Researcher: The target is a DUF7716 domain-containing protein from Flavobacterium: MPDFKNKTWVLSDFVPFVQAKKDRALTYDSNYYYSVYVPDHIDSLSAEMTVYIGDTSEIDDDDNEIYPPDVLEMNFWFGYSCDNFQDVIDLATKQNPNVSISQIVDCLNHYSQYDDFLDIN
The starting binder is a nanobody: QVQLVESGGGLVQAGGSLRLSCAASGSIKNLVSKGWYRQAPGKQRELVATIYINGNTYYADSVKGRFTISRDNAKNTVYLQMNSLKPEDTAVYYCRHRAQYLDRRYEYWGQGTQVTVSS

Computed backbone of the complex, before any changes:
Amino acid sequence: MPDFKNKTWVLSDFVPFVQAKKDRALTYDSNYYYSVYVPDHIDSLSAEMTVYIGDTSEIDDDDNEIYPPDVLEMNFWFGYSCDNFQDVIDLATKQNPNVSISQIVDCLNHYSQYDDFLDIN
Amino acid sequence: QVQLVESGGGLVQAGGSLRLSCAASGSIKNLVSKGWYRQAPGKQRELVATIYINGNTYYADSVKGRFTISRDNAKNTVYLQMNSLKPEDTAVYYCRHRAQYLDRRYEYWGQGTQVTVSS
């Protein structure tokens, strides 16, 4: 199990980790798949926010979703798939290699709302 | 299509109490939380209180100690008991339910109920 999973992160610490591609294996490894879970009582991401990086949910034989126990205990819910989280961060960084964490958080929030990438230039 | 209907709003004197109810027309699968938001004229909608599926609660600082969220799962109903009401609590109160499924968030909103607190 990759060391970055199944724990909380401050979002502003995890974003550079993703920019450096440390959340990805060189070859396919399903253990590197994750979801970003966020507090339910907060409507948008912020740089100082605590997020949980955990396993994706499973679907049982009765079509019930099974979330990681820690997510349920903390009253967090789904925020981002790893694929979309990575794509938004990578695109923002390609647009401007000096992009700030605050600008990346704006891109993530824009994508969540509009299903579209924010142009930062 | 599940519908949420709020009731229990009205006019009340400062220091008084009201109990809001929110009835759901059916069950929501993969429910995360139920909650109350409010919107005063000219202001953004703000979170008031949330009750999670596991029974934990969250309250905005402005209402802690005065408001209590609760639920009756048999009636598909969530309540907001509002005590020690202030004119600043005057707003339209909205019921909201949240669910998630297959990497998607779902929100269900009621039509709102007016609460007016006179001085």
Numbering each chain sequentially, where do they meet?

Modeller: The binder's CDR1 and CDR2 loops, with some framework, face the target's Asp40 to Asp43 loop and Asn75. CDR3 lies along target strands carrying Ile59, Asp63, Glu65, Trp77 and Phe78. All structures and outcomes here come from computation, not from an assay.

Researcher: Does the first trial, Y52S+D103L, make the binder stick better?

Modeller: No, predicted binding gets worse. In the starting design, Tyr52 in CDR2 rests against the target's Asp40 and Asn75, and Asp103 in CDR3 against its Phe78. The variant cannot be placed reliably, so neither substitution can be singled out.

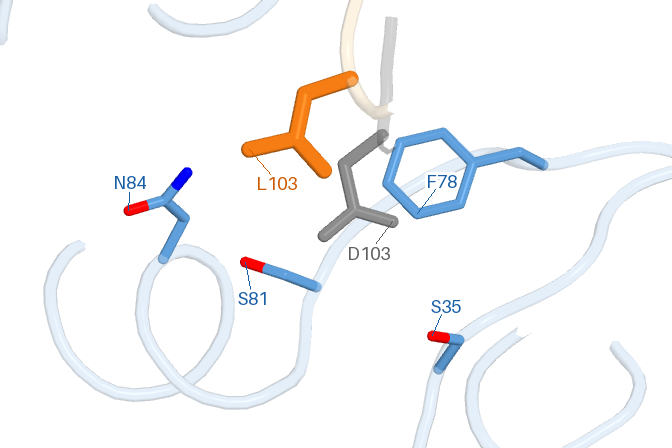
D103L near target Phe78 and Ser81, with the old side chain gray, the new one orange and target residues blue. Dashes in these pictures mark polar contacts in a single prediction; the text goes by what most predictions agree on, which may be fewer bonds.

Researcher: Would Y52F bind less well than the starting design?

Modeller: No, it is predicted to bind far better and becomes the incumbent, the best design so far. Phe52 keeps the tyrosine's contacts and also reaches the target's Leu72 and Phe76. Shedding the hydroxyl probably lets the ring settle against these nonpolar neighbours.

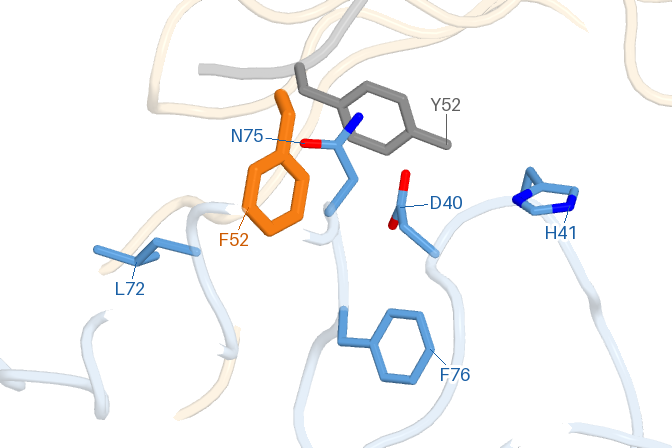
Y52F among target Asp40, Leu72, Asn75 and Phe76.

Researcher: Is binding worse or better with Q100T+R105K?

Modeller: Better, by prediction, and both CDR3 substitutions join the incumbent. Thr100 gives up glutamine's hydrogen bond to the target's Phe78 backbone, keeps one to Tyr67 and adds one to Glu65. Lys105 lies against target Trp77 and Phe78 as arginine did, but bonds to the backbone of Gly79 instead of Phe78. The credit cannot be divided.

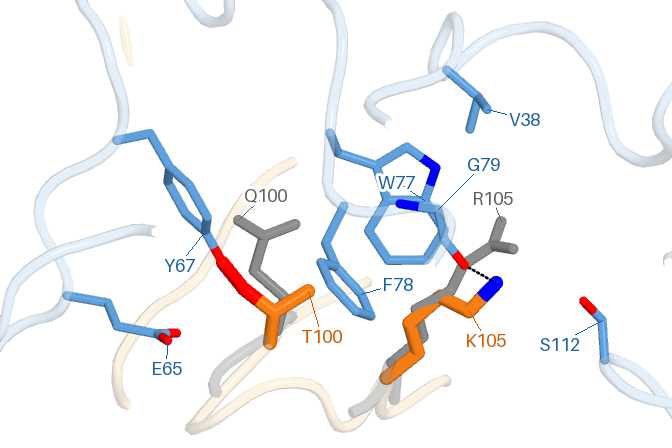
Q100T+R105K with target Glu65, Tyr67, Trp77, Phe78 and Gly79.

Researcher: Is K34M+Y101F a stronger binder?

Modeller: No, it is expected to bind about as well, so the incumbent stays. Neither residue at CDR1 position 34 engages the target consistently. In CDR3, Phe101 loses tyrosine's hydrogen bond to target Asp63 but gains contact with Ile59, plausibly an even trade.

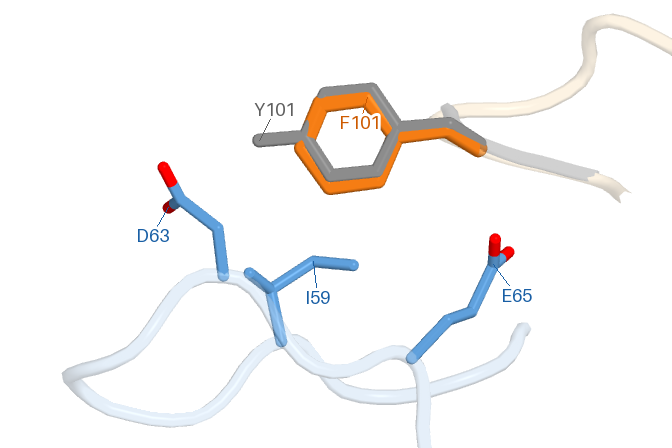
Y101F beside target Ile59, Asp63 and Glu65.

Researcher: Can N30F+D103S out-bind the incumbent?

Modeller: No, it falls short in the prediction. Asn30 in CDR1 hydrogen-bonds to the target's Glu65 backbone, whereas phenylalanine merely leans on Asp63, and neighbouring Lys29 loses its hydrogen bonds. Ser103 keeps target Phe78 but lets go of Ser81. Either loss could matter.

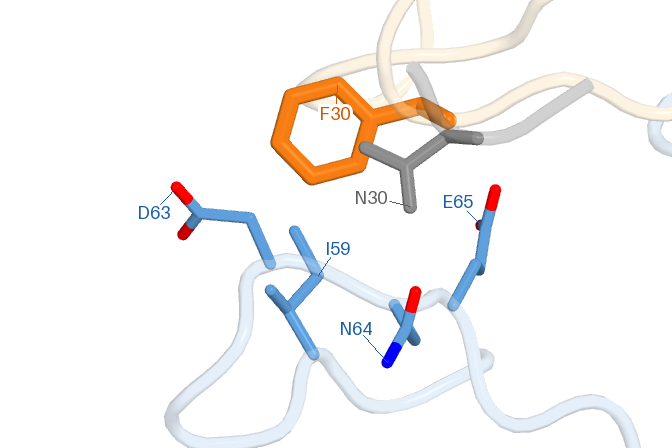
N30F near target Asp63, Asn64 and Glu65.

Researcher: Verdict on Y101D+R104K?

Modeller: Strongly detrimental, as modelled. Both sit in CDR3. Asp101 loses tyrosine's hold on target Asp63 and Glu65, perhaps repelled by their like charge. Lys104 forms a salt bridge with target Asp115, where arginine only grazed Phe78, but the binder shifts and Lys29 loses its grip.

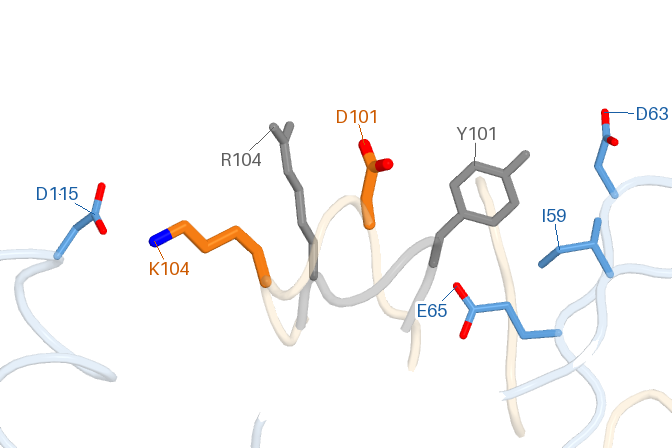
Y101D+R104K with target Asp63, Glu65 and Asp115.

Researcher: Does F52K improve binding?

Modeller: No, predicted binding is far worse, and no dependable pose emerges. Although the target's Asp40 is close, a long, charged side chain seems ill suited to the space beside its Leu72 and Phe76.

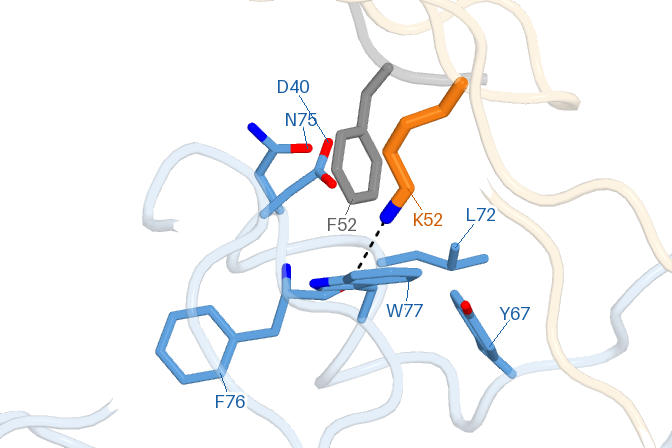
F52K near target Asp40, Leu72, Asn75 and Phe76.

Researcher: Would V32F bind less well than the incumbent?

Modeller: Yes, far less well, the model predicts. Val32 in CDR1 touches the target's Trp77. Phenylalanine also reaches Asp40, Tyr67, Leu72 and Phe76, but the binder's Phe52 loses Leu72 and Phe76. The rings appear to compete for space, so more contact at one position need not help overall.

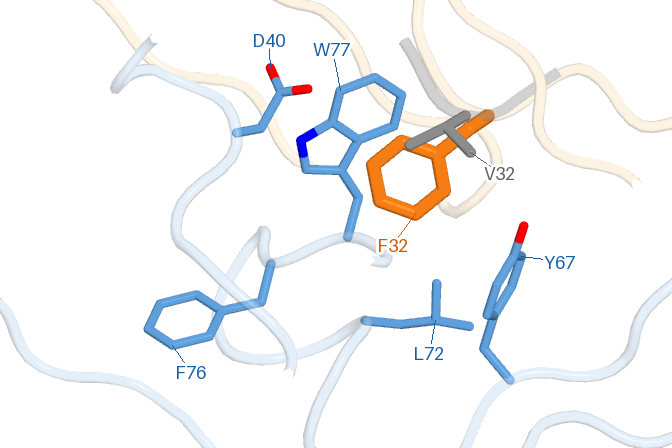
V32F among target Tyr67, Leu72, Phe76 and Trp77.

Researcher: Is binding worse or better with F52N+Y101F?

Modeller: It is predicted to be better, and this becomes the incumbent. Asn52 trades ring contacts for hydrogen bonds to the target's Asn75 and Leu72 backbone, while the binder's Ile53 and Asn54 close against Leu72. Phe101 again picks up target Ile59. Since Y101F was part of a neutral pair earlier, Asn52 is the likelier contributor, though it is not isolated.

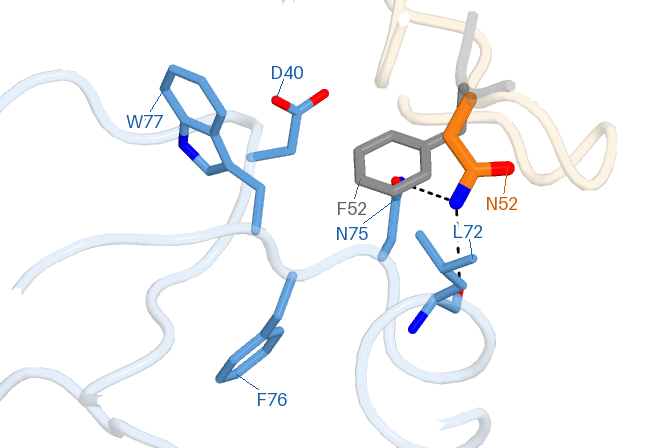
F52N beside target Leu72 and Asn75.

Researcher: Is V32D+Y58H a stronger binder?

Modeller: No, it is computed to be much weaker, with no trustworthy placement. Val32 sits against the target's Tyr67 and Trp77, and Tyr58 in CDR2 against its His41. Burying a carboxylate among aromatic rings may be costly, but the histidine could also be responsible.

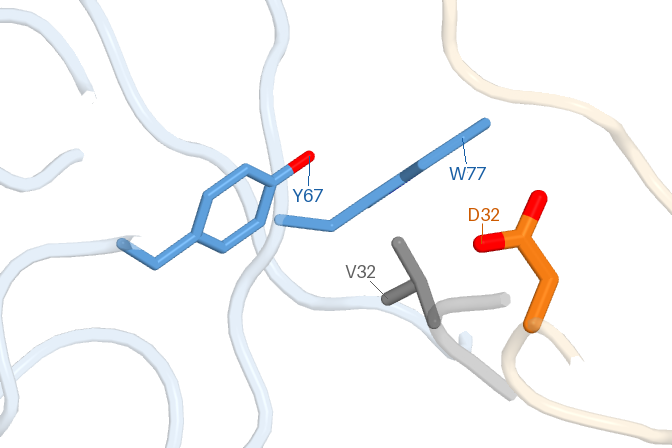
V32D in an overlay with target Tyr67 and Trp77.

Researcher: Can N52F+K105R out-bind the incumbent?

Modeller: No, it is predicted to fall short. Phe52 regains its ring contacts, but the binder's Asn56 loses its bond to the target's Leu72 backbone, and Ile53 and Asn54 lose touch with Leu72. Arg105 restores a hydrogen bond to the target's Phe78 backbone, yet the pair is still a net loss.

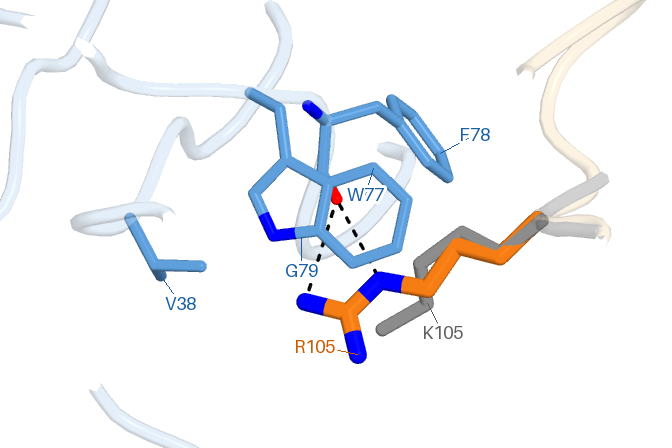
K105R beside target Trp77, Phe78 and Gly79.

Researcher: Verdict on F101Y+D103G?

Modeller: Highly detrimental in the prediction. The binder moves, and Tyr101 bonds to target Ser112, abandoning phenylalanine's place by Ile59 and Asp63. Gly103 replaces side-chain contact with a backbone hydrogen bond to target Phe78. Earlier incumbents carried Tyr101, so I suspect glycine loosens CDR3.

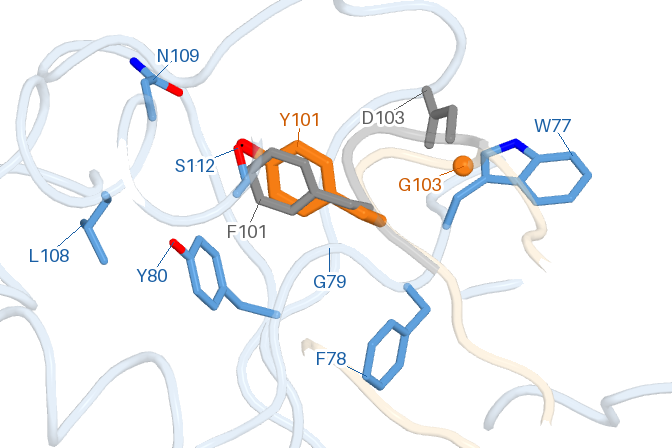
F101Y+D103G in an overlay with target Trp77, Phe78 and Ser112.

Researcher: Does S33W+L102E make the binder stick better?

Modeller: No, it makes modelled binding much worse and leaves the pose uncertain. Ser33 in CDR1 hydrogen-bonds to the target's Asp40, and Leu102 in CDR3 covers its Ile59. Tryptophan may be too bulky, and glutamate brings negative charge to an already acidic strand. Either might be enough.

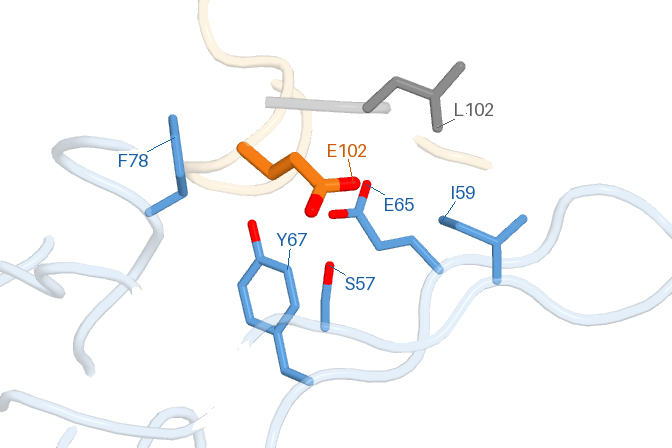
L102E in an overlay with target Ile59, Glu65 and Tyr67.

Researcher: Would K29A+Y58H bind less well than the incumbent?

Modeller: Yes, it is expected to bind far less well. Lys29 in CDR1 lies along target Asp63 and hydrogen-bonds to Asn64 and the Asp62 backbone. Alanine does none of this, and the binder's Leu102 also slips off Ile59. His58 still meets target His41, which points toward the missing lysine without proving it.

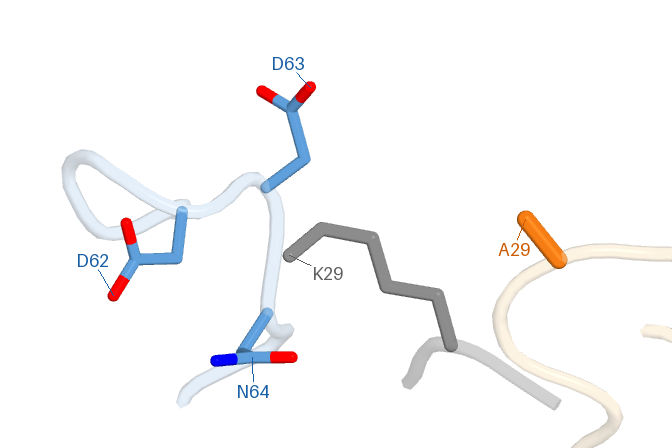
K29A near target Asp62, Asp63 and Asn64.

Researcher: Is binding worse or better with V32T+R98L?

Modeller: Far worse, by prediction. Arg98 in CDR3 forms salt bridges with the target's Asp40 and Asp43. Leucine still touches Asp40 and Trp77 but cannot balance charge, and framework Tyr37 loses its bond to Asp43. That looks like the main cost, although Thr32 also gives up valine's contact with target Trp77.

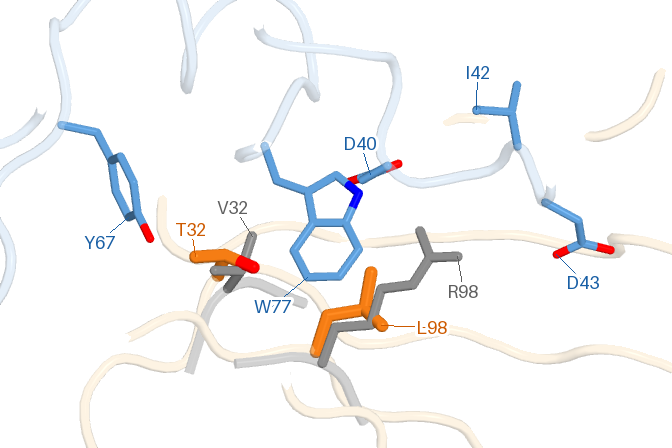
V32T+R98L with target Asp40, Asp43, Tyr67 and Trp77.

Researcher: Is N56Q+Y58N a stronger binder?

Modeller: No, it is a much weaker one in the model, which cannot settle on a pose. In CDR2, Asn56 hydrogen-bonds to the backbone of the target's helical Leu72 and Glu73. Glutamine may overshoot, while Asn58 removes the ring that lay against target His41.

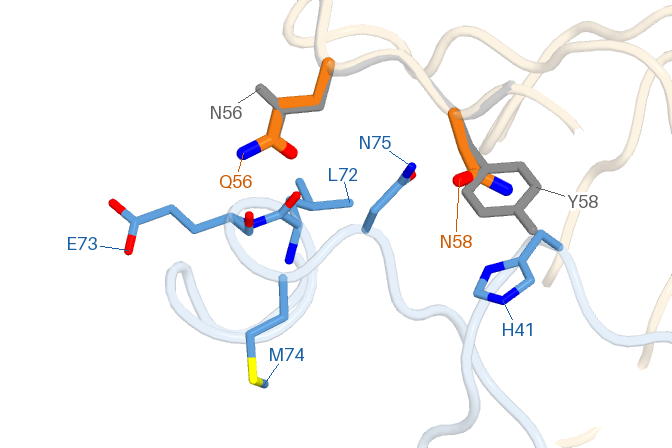
N56Q+Y58N in an overlay with target His41, Leu72 and Glu73.

Researcher: Can Y58E+F101I out-bind the incumbent?

Modeller: No, the prediction leaves it far behind. Glu58 only skims target His41 and Asn75. Ile101 loses phenylalanine's contact with Ile59 and Asp63 and hardly reaches Glu65, while the binder's Lys29 and Asn30 also lose contacts. One or both rings may be needed to span the gap.

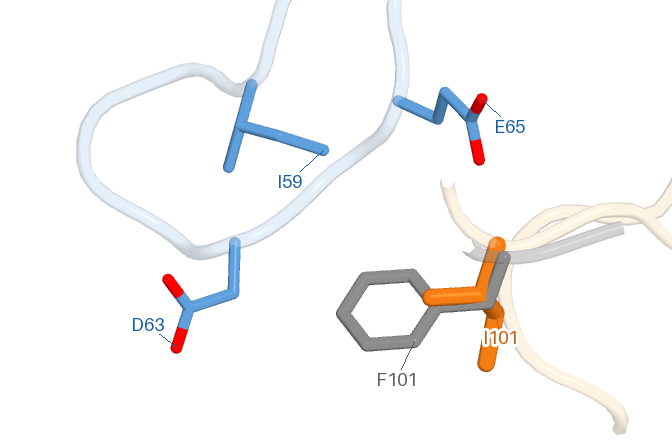
F101I near target Ile59, Asp63 and Glu65.

Researcher: Verdict on K105R alone?

Modeller: Predicted to be strongly detrimental. Lys105 lies against the target's Trp77 and Phe78, and with arginine no reliable pose is found. The contacts do not explain this, since arginine fits there in the starting design and alongside N52F. Its effect seems to depend on the rest of the binder.

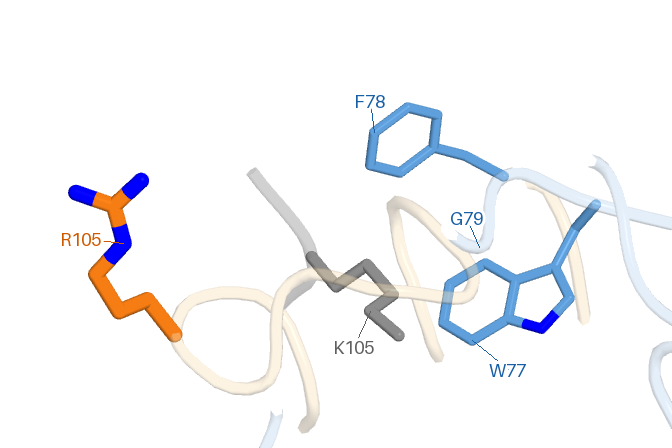
K105R in an overlay with target Trp77, Phe78 and Gly79.

Researcher: Does N52Y+L102F improve binding?

Modeller: No, computed binding is far worse. Tyr52 returns to target Asp40 and Asn75 without asparagine's hydrogen bonds, and the binder's Ile53 and Asn54 no longer press against Leu72. Phe102 touches target Ile59 as leucine did. Position 52 is the likelier cause, given the earlier gain on replacing tyrosine.

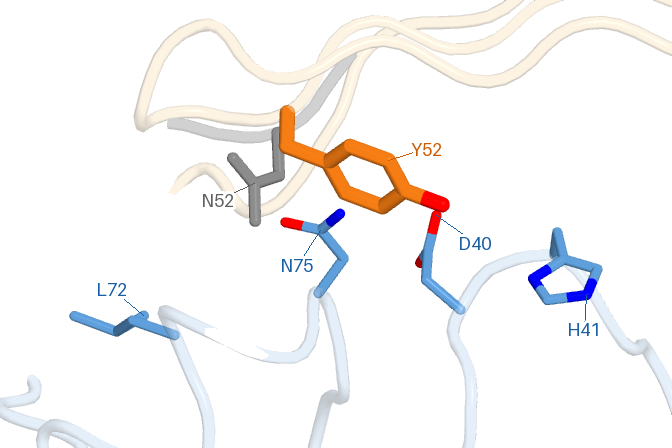
N52Y among target Asp40, His41, Leu72 and Asn75.

Researcher: Which design comes out best overall?

Modeller: The one carrying Y52N+Q100T+Y101F+R105K relative to the start. It is predicted to bind far better than the starting nanobody, with a confidently modelled interface.
Its sequence is: QVQLVESGGGLVQAGGSLRLSCAASGSIKNLVSKGWYRQAPGKQRELVATININGNTYYADSVKGRFTISRDNAKNTVYLQMNSLKPEDTAVYYCRHRATFLDRKYEYWGQGTQVTVSS

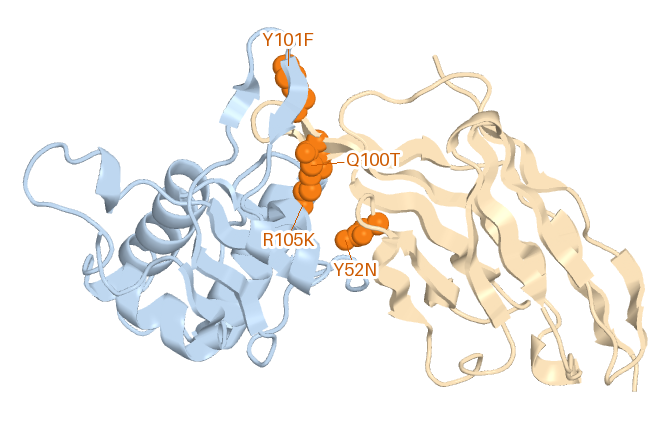
The final complex, with the target pale blue, the binder pale orange and side chains that differ from the start as orange spheres.

Researcher: What does this target want from a binder?

Modeller: The predictions favor positive charge and hydrogen-bond donors facing its acidic patches: the binder's Arg98, Ser33 and Tyr37 at target Asp40 and Asp43, and Lys29 and Asn30 along Asp62 to Glu65. Near the target's Leu72 and Asn75 they favor compact amides at binder positions 52 and 56, with phenylalanine a workable alternative at 52.

Over the target's Tyr67, Trp77 and Phe78, they favor a small Val32 and Thr100, with Asp103 and Lys105 alongside. They also favor an aromatic ring at 101 and Leu102 by the target's Ile59, and Tyr58 against its His41.

The clearest things to avoid, each seen alone, are lysine or tyrosine at 52, phenylalanine at 32 and, in the final design, arginine at 105. Acidic residues at 32, 58, 101 or 102 and glycine at 103 also look unfavorable, though that evidence comes only from paired substitutions.